The target is an HPt domain-containing protein from an Acidobacteriota bacterium.

Target sequence: MRGRKTLDAQALLATVDGDKEFLRRLVDLFFESCPGYLSEMRDSIARGHREGFCKAAHALKGGLGALHADASFDPALQMERIGREGNLAEAGQLQTVLEQELELLRPALTDLAERGAG

Starting nanobody, numbered sequentially along the chain: QVQLQESGGGSVQPGGSLTLSCAASGYIDDTYFDGWFRQAPGKENEGVAAILADTGITTYADSVKGRFTISRDNAKDTVYLRMNSLKPEDTAIYYCASLRYEGDEPKSRLYWGQGTQVTVSS

Computed backbone of the complex, before any changes:
Amino acid sequence: MRGRKTLDAQALLATVDGDKEFLRRLVDLFFESCPGYLSEMRDSIARGHREGFCKAAHALKGGLGALHADASFDPALQMERIGREGNLAEAGQLQTVLEQELELLRPALTDLAERGAG
Amino acid sequence: QVQLQESGGGSVQPGGSLTLSCAASGYIDDTYFDGWFRQAPGKENEGVAAILADTGITTYADSVKGRFTISRDNAKDTVYLRMNSLKPEDTAIYYCASLRYEGDEPKSRLYWGQGTQVTVSS
Repeated sequence: MRGRKTLDAQALLATVDGDKEFLRRLVDLFFESCPGYLSEMRDSIARGHREGFCKAAHALKGGLGALHADASFDPALQMERIGREGNLAEAGQLQTVLEQELELLRPALTDLAERGAG
Repeated sequence: QVQLQESGGGSVQPGGSLTLSCAASGYIDDTYFDGWFRQAPGKENEGVAAILADTGITTYADSVKGRFTISRDNAKDTVYLRMNSLKPEDTAIYYCASLRYEGDEPKSRLYWGQGTQVTVSS
């Protein structure tokens, strides 16, 4: 465990100027895109398709960086590195770690976007 | 630095149509997310529509679903909002916003346009 934050909520709120409605749309779009990126990465591991793997990992990393989701960003960055220079066969365990971090991220983002009262 | 320029605002009758454009210029980072906001007099800012640059996946406020369409031309780095079946309650200043990131850096920056007025009057 790296000890990184699941979500830097203050940084994210500062990025969106405190607009909870905009934040909700950003969060909705991110999680609507995640299944496609994750699926492309899994399929690319199975087929050895390096370009598709790297492209999907890069896109997911970008979204996680934009959301200030440090704990998920780190494994996504490592996945992108594997896609560029590494052995795709070794990516499966790291994708499991990434998916676990995304499951923690979902309620954190949802709560932040919906806590308009909080 | 990215600069955003809105255009296409104006006055129309109820039921009319307008298309807003937001062209980006200057130093160009990768786009993650573009969106349109609006603020009517005496009301809070509302996110109207948003689009992911790489997939084209979109989302809309419930108040505009079926009437407004967001789209993006990646080659021109321009985002559009096509607004049909306009109603007086759509009257507002419309702002584009663009969430950008630089290469492989773990950070982003939100850029704003200056706003363009849309007025729908009977």

All structures and binding changes described here are computed predictions, not laboratory measurements.

Applied to the starting nanobody, the first parent sequence, D104N+S108R+L110Y is predicted to disfavor binding. In CDR3, N104 trades a salt bridge with target K61 for a hydrogen bond to target R84. The larger R108 and Y110 both hydrogen-bond to target H68, but Y110 gives up the leucine's packing on target V16. The new polar contacts apparently do not repay these losses.

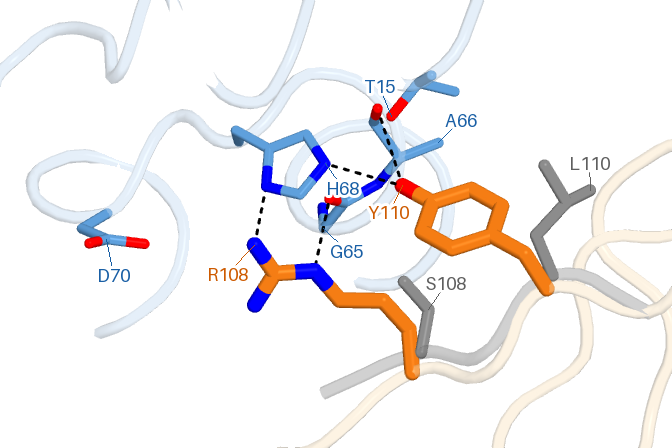
S108R+L110Y near target T15, G65, A66 and H68, with the old binder laid onto the new pose (old side chains gray, new ones orange, target residues blue). In every panel, a dashed line is a polar contact in that particular model; the description keeps to bonds found in a majority of the models.

The D30Y+D54I+T59Y variant, set against the parent sequence, is a weaker predicted binder. Y30 in CDR1 finds no stable contact. In CDR2, I54 packs against target A59 but cannot keep the aspartate's hydrogen bond to target Y37. Y59 gains a hydrogen bond to target R25, while the backbone of binder Y60 loses one.

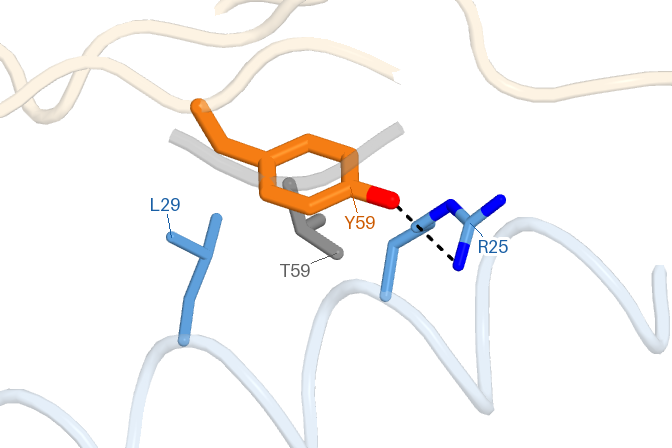
T59Y beside target R25 and L29.

Our calculations indicate that D54L+D104N is roughly neutral toward complex formation. L54 likewise exchanges the bond to target Y37 for packing on A59, and binder Y60 again releases target R25, so such losses can be tolerated. N104 still hydrogen-bonds to target K61 and rests on L77. Removing its charge may balance a lost salt bridge against relieved repulsion from target E80.

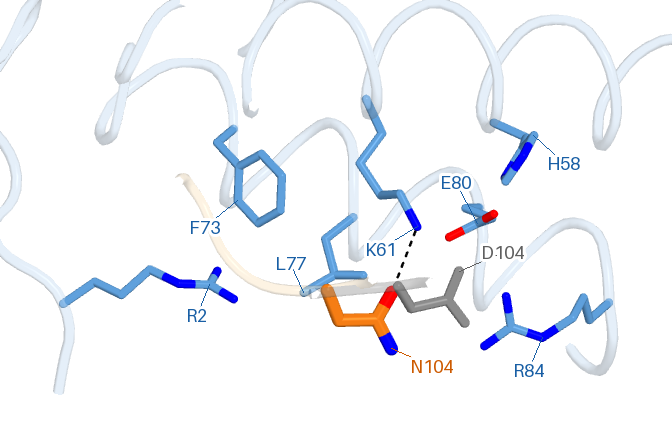
D104N with target K61, L77, E80 and R84.

Following D30P+Y32I+S108G, the nanobody is expected to bind much less tightly. Binder Y32 in CDR1 lies against target L26, G63 and A66, whereas I32 reaches only G62. G108 loses the serine's hydrogen bond to the target A66 backbone, and P30 makes no lasting contact. The pose shifts, suggesting that the ring, the serine or both help to seat the binder.

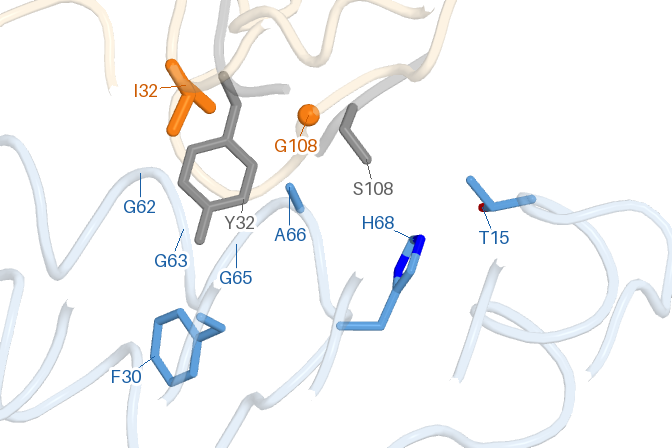
Y32I+S108G near target G62, G63, G65 and A66.

Applied to the parent sequence, I57V+T59E is predicted to be about binding-neutral. The shorter V57 in CDR2 keeps target L29 but loses E32 and S33. E59 forms a salt bridge with target R25, yet also approaches the negatively charged D28, which may cancel the benefit.

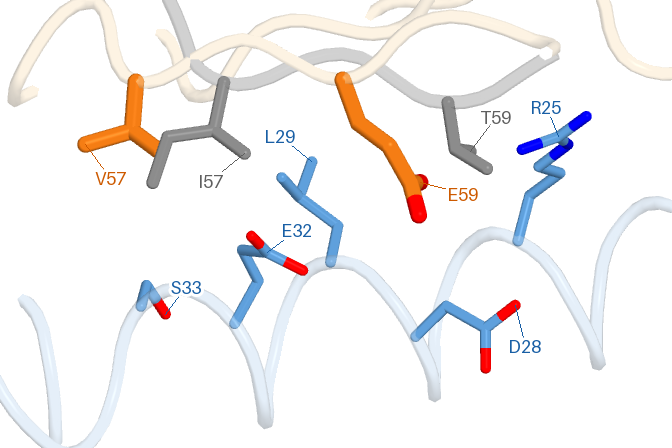
I57V+T59E with target R25, D28, L29, E32 and S33.

The F33H+T59P+S108R variant is a far weaker predicted binder than the parent sequence. It cannot be placed reliably on the target, so its contacts are unknown. The mutations put a polar ring where binder F33 meets the hydrophobic target residues F22, L26 and L29, constrain the CDR2 backbone and enlarge position 108. Any of these could contribute.

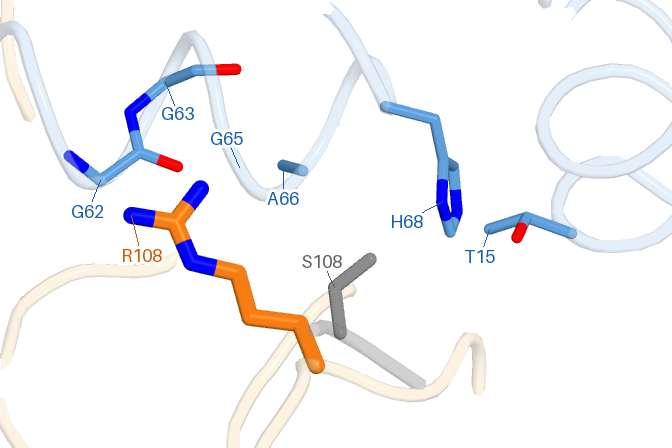
S108R near target G65, A66 and H68, with the variant laid onto the earlier design's pose.

Our calculations indicate that I57L+P106R favors complex formation, and this variant becomes the parent sequence. Binder P106 packs only on target F73. R106 keeps that contact and adds salt bridges to target D70 and D74, a plausible source of the gain despite the nearby positive R4. L57 retains target E32 and S33 but leaves L29, and binder E105 takes over from D104 in pairing with target K61.

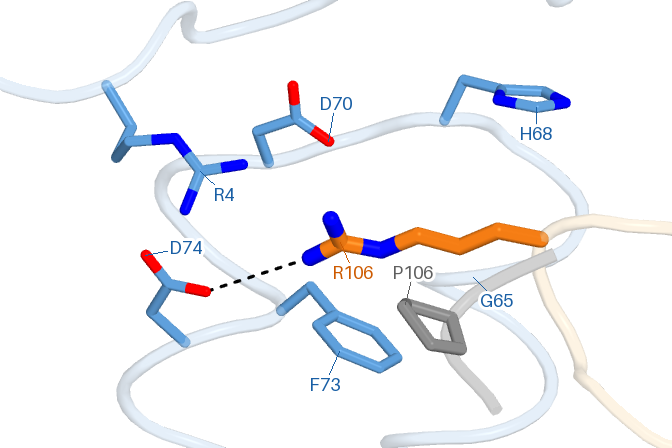
P106R among target R4, D70, F73 and D74.

Following F33A+A50V, the nanobody is expected to bind more tightly, and both mutations are carried forward. A33 withdraws from the target patch around F22, R25, L26 and L29. V50 in CDR2, replacing an alanine that scarcely reached the target, now covers F22, R25 and L29. The pair seems to fill much the same space with a better fit, and binder S108 regains its hydrogen bond to the target A66 backbone.

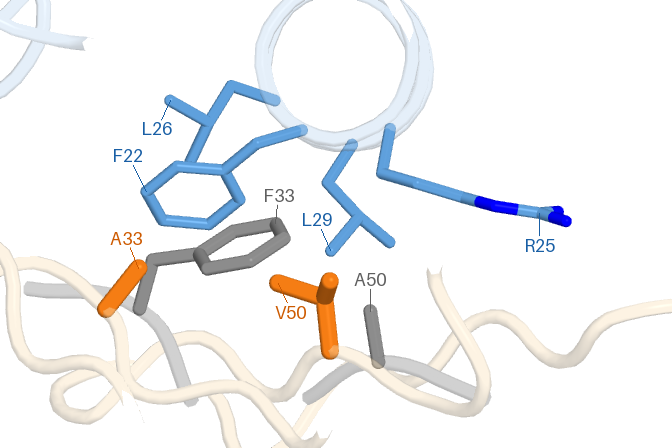
F33A+A50V against target F22, R25, L26 and L29.

Applied to this new parent sequence, L52F+S108W is predicted to disfavor binding strongly. F52 in CDR2 extends from target L29 to F30, while W108 packs on target T15 and A66 without the serine's hydrogen bond. The pose moves, separating binder V50 from target F22 and binder D54 from target Y37. One or both rings are probably too bulky.

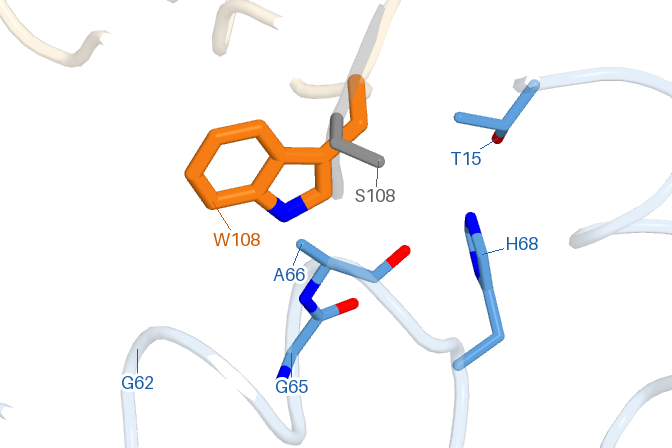
S108W near target T15, G65, A66 and H68.

The L57M+T59S variant, set against the parent sequence, is a weaker predicted binder. M57 adds target L29 to its contacts with E32 and S33. S59 still lies on target R25 and L29 but lacks the threonine's methyl group and its hydrogen bond to R25. That loss, or the flexibility of methionine, may outweigh the added reach.

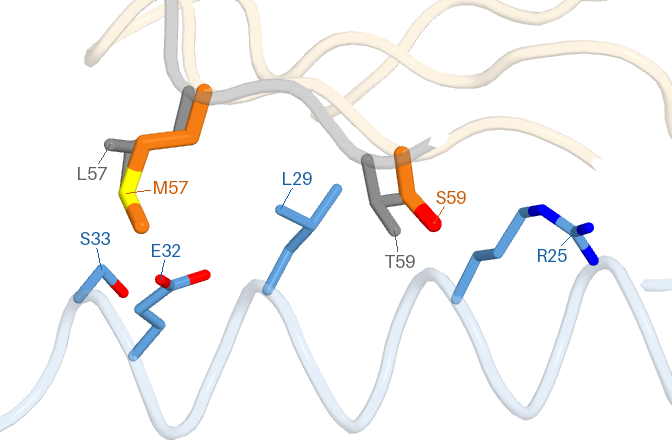
L57M+T59S with target R25, L29, E32 and S33.

Our calculations indicate that Y101W+E105T favors complex formation, so both CDR3 mutations enter the parent sequence. W101 lies on target G62, whose lack of a side chain suits a broad ring, though it loses the tyrosine's contact with A66. T105 gives up the salt bridge to target K61, which binder D104 resumes, and binder L99 returns to target A66. The benefit may come from the loop settling as a whole.

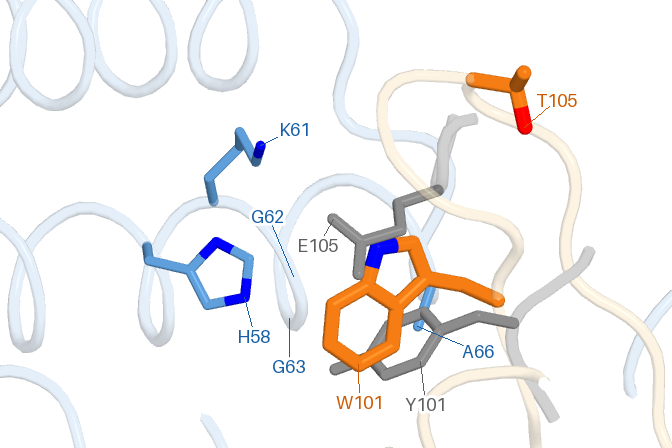
Y101W+E105T near target H58, K61, G62 and A66.

Following D30N+Y32F+R109Y, the nanobody is expected to bind more tightly, and this variant becomes the parent sequence. Without the tyrosine hydroxyl, F32 keeps target G63 and A66 and also reaches the hydrophobic F30 and L67. This is the most visible explanation, although it is not tested alone. N30 and Y109, like their predecessors, only graze target H58 and T15, respectively.

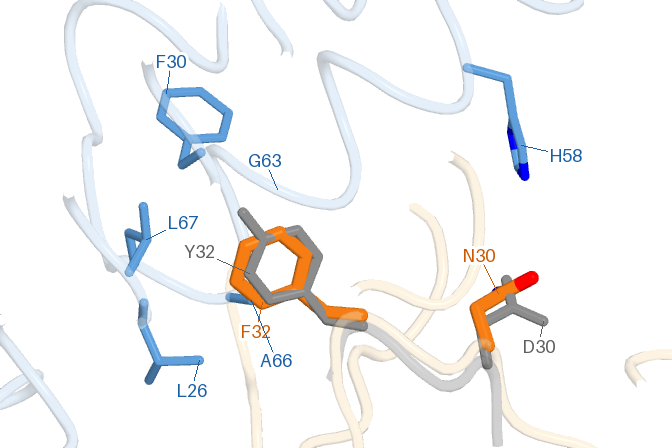
D30N+Y32F with target F30, H58, G63, A66 and L67.

Applied to the parent sequence, L52M+L57N+R106N is predicted to disfavor binding. M52 preserves the contact with target L29, but the polar N57 largely leaves target E32 and S33. N106 stays on target F73 and hydrogen-bonds to D70 and H68, yet a neutral amide cannot reproduce the salt bridges to D70 and D74. Both lost packing and lost charge pairing probably matter.

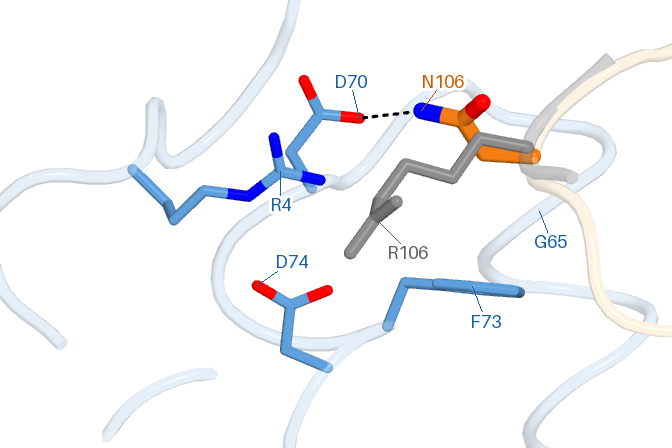
R106N near target D70, F73 and D74.

The N30L+T55S+L57G variant is a much weaker predicted binder than the parent sequence. L30 gains packing on target H58, but CDR2 is pared back: S55 scarcely reaches target Y37, and G57 has no side chain to lay on E32 and S33. Binder R106 also loses target D70. Stripping the CDR2 contacts is a likely cause.

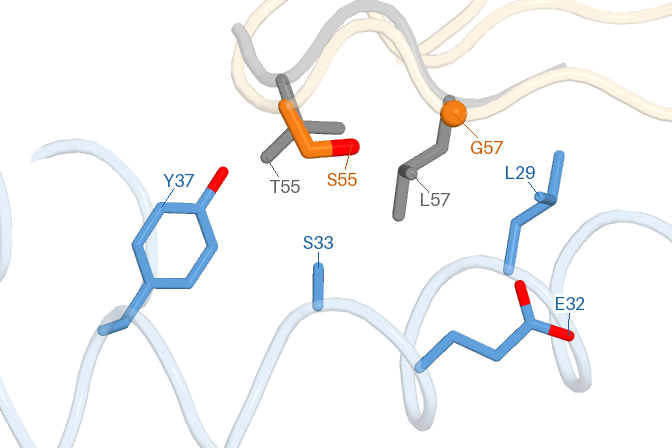
T55S+L57G facing target L29, E32, S33 and Y37.

Our calculations indicate that T59Q+L99M is roughly neutral toward complex formation, and it is not retained. Q59 keeps the packing on target R25 and L29 and adds a hydrogen bond to D28. M99 in CDR3 extends beyond target A66 to V16 and L26. The contacts do not explain why these additions bring no gain.

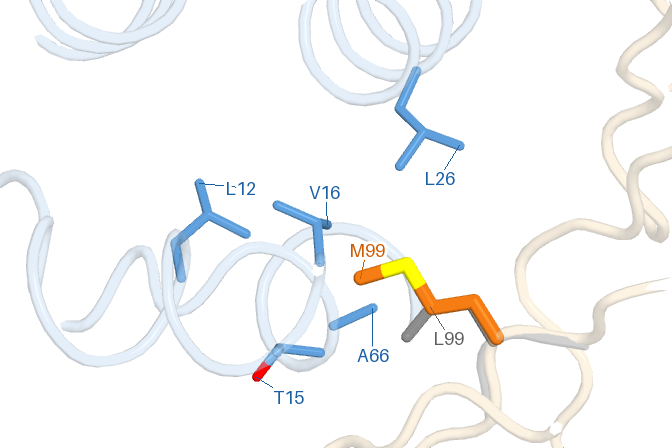
L99M with target V16, L26 and A66.

Following F32D+D54N+S108N, the nanobody is expected to bind far less tightly, and no reliable pose emerges. D32 replaces the ring that sits against target F30 and L67 with a charge, which would be costly to bury. The other mutations alter the binder's hydrogen-bonding partners for target Y37, A66 and H68, so the effects cannot be separated.

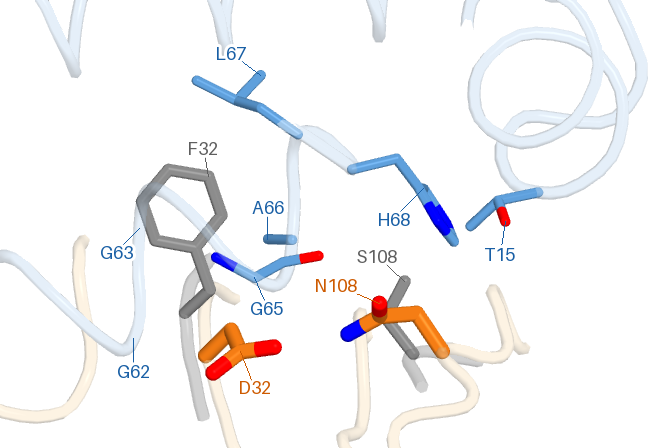
F32D+S108N near target G63, A66, L67 and H68.

Applied to the parent sequence, V50A+D54A+S108P is predicted to disfavor binding strongly. A50 vacates the patch around target F22, R25 and L29, which binder position 33, now alanine, can no longer cover. A54 loses the hydrogen bond and packing at target Y37. P108 rests on target G65, A66 and H68 but has no group to donate a hydrogen bond.

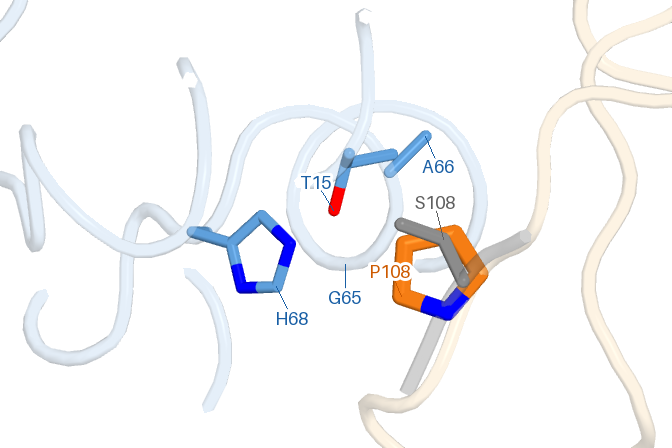
S108P beside target G65, A66 and H68.

The T58S+D104R+S108P variant, set against the parent sequence, is a weaker predicted binder. Binder position 58 hardly meets the target with either side chain. R104 loses target K61 and L77, as might be expected of a positive charge facing a lysine, and P108 again forfeits the hydrogen bonds to target A66 and H68. The smaller penalty here suggests that the CDR2 truncations contribute to the preceding result.

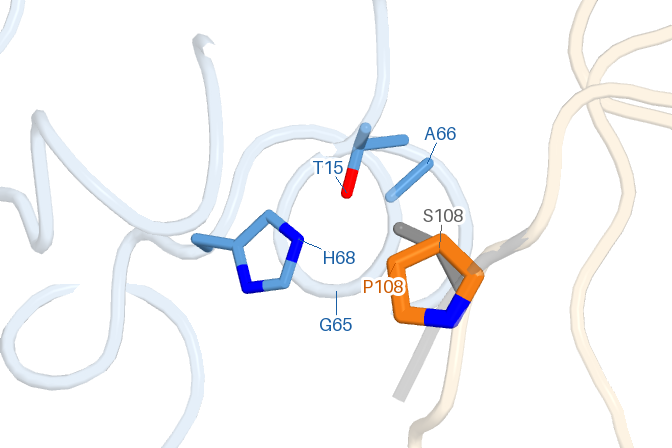
S108P with target T15, A66 and H68.

The best design overall carries D30N+Y32F+F33A+A50V+I57L+Y101W+E105T+P106R+R109Y. It is predicted to bind far better than the starting nanobody, with a confidently modelled interface.

Final sequence: QVQLQESGGGSVQPGGSLTLSCAASGYIDNTFADGWFRQAPGKENEGVAVILADTGLTTYADSVKGRFTISRDNAKDTVYLRMNSLKPEDTAIYYCASLRWEGDTRKSYLYWGQGTQVTVSS

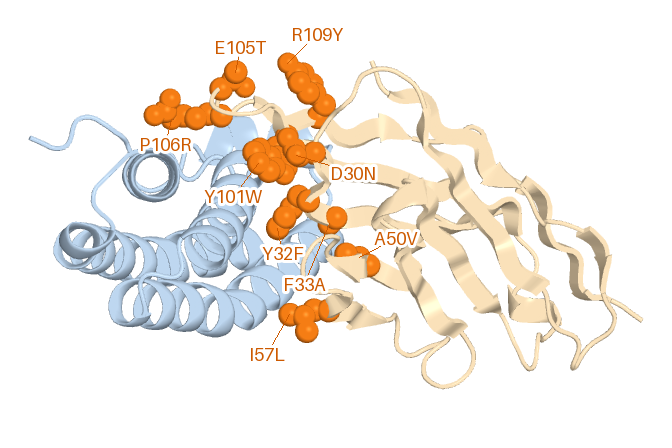
The final complex, with the target in pale blue, the binder in pale orange and side chains that differ from the start as orange spheres.

The predictions favor a binder that covers the target's hydrophobic helical surface with closely fitting side chains. Binder position 32 suits a nonpolar aromatic ring against target F30, G63, A66 and L67, and position 101 accommodates tryptophan over target G62. Target F22 and L29 call for hydrophobic cover, best supplied here by binder V50 paired with a small residue at 33. In CDR2, leucine at 52 and 57 and threonine at 55 maintain packing from target L29 to Y37, while positions 54 and 59 tolerate some substitution.

Among polar contacts, the predictions favor arginine at binder position 106, facing target D70 and D74, and aspartate or possibly asparagine at 104, facing target K61. Serine at 108 hydrogen-bonds to the target A66 backbone and H68, and every variant that replaces it fares worse, though always alongside other mutations. The changes to avoid, on the same combined evidence, are loss of the ring at 32, simultaneous bulk at 52 and 108, truncation of the CDR2 contact residues, and a positive charge at 104.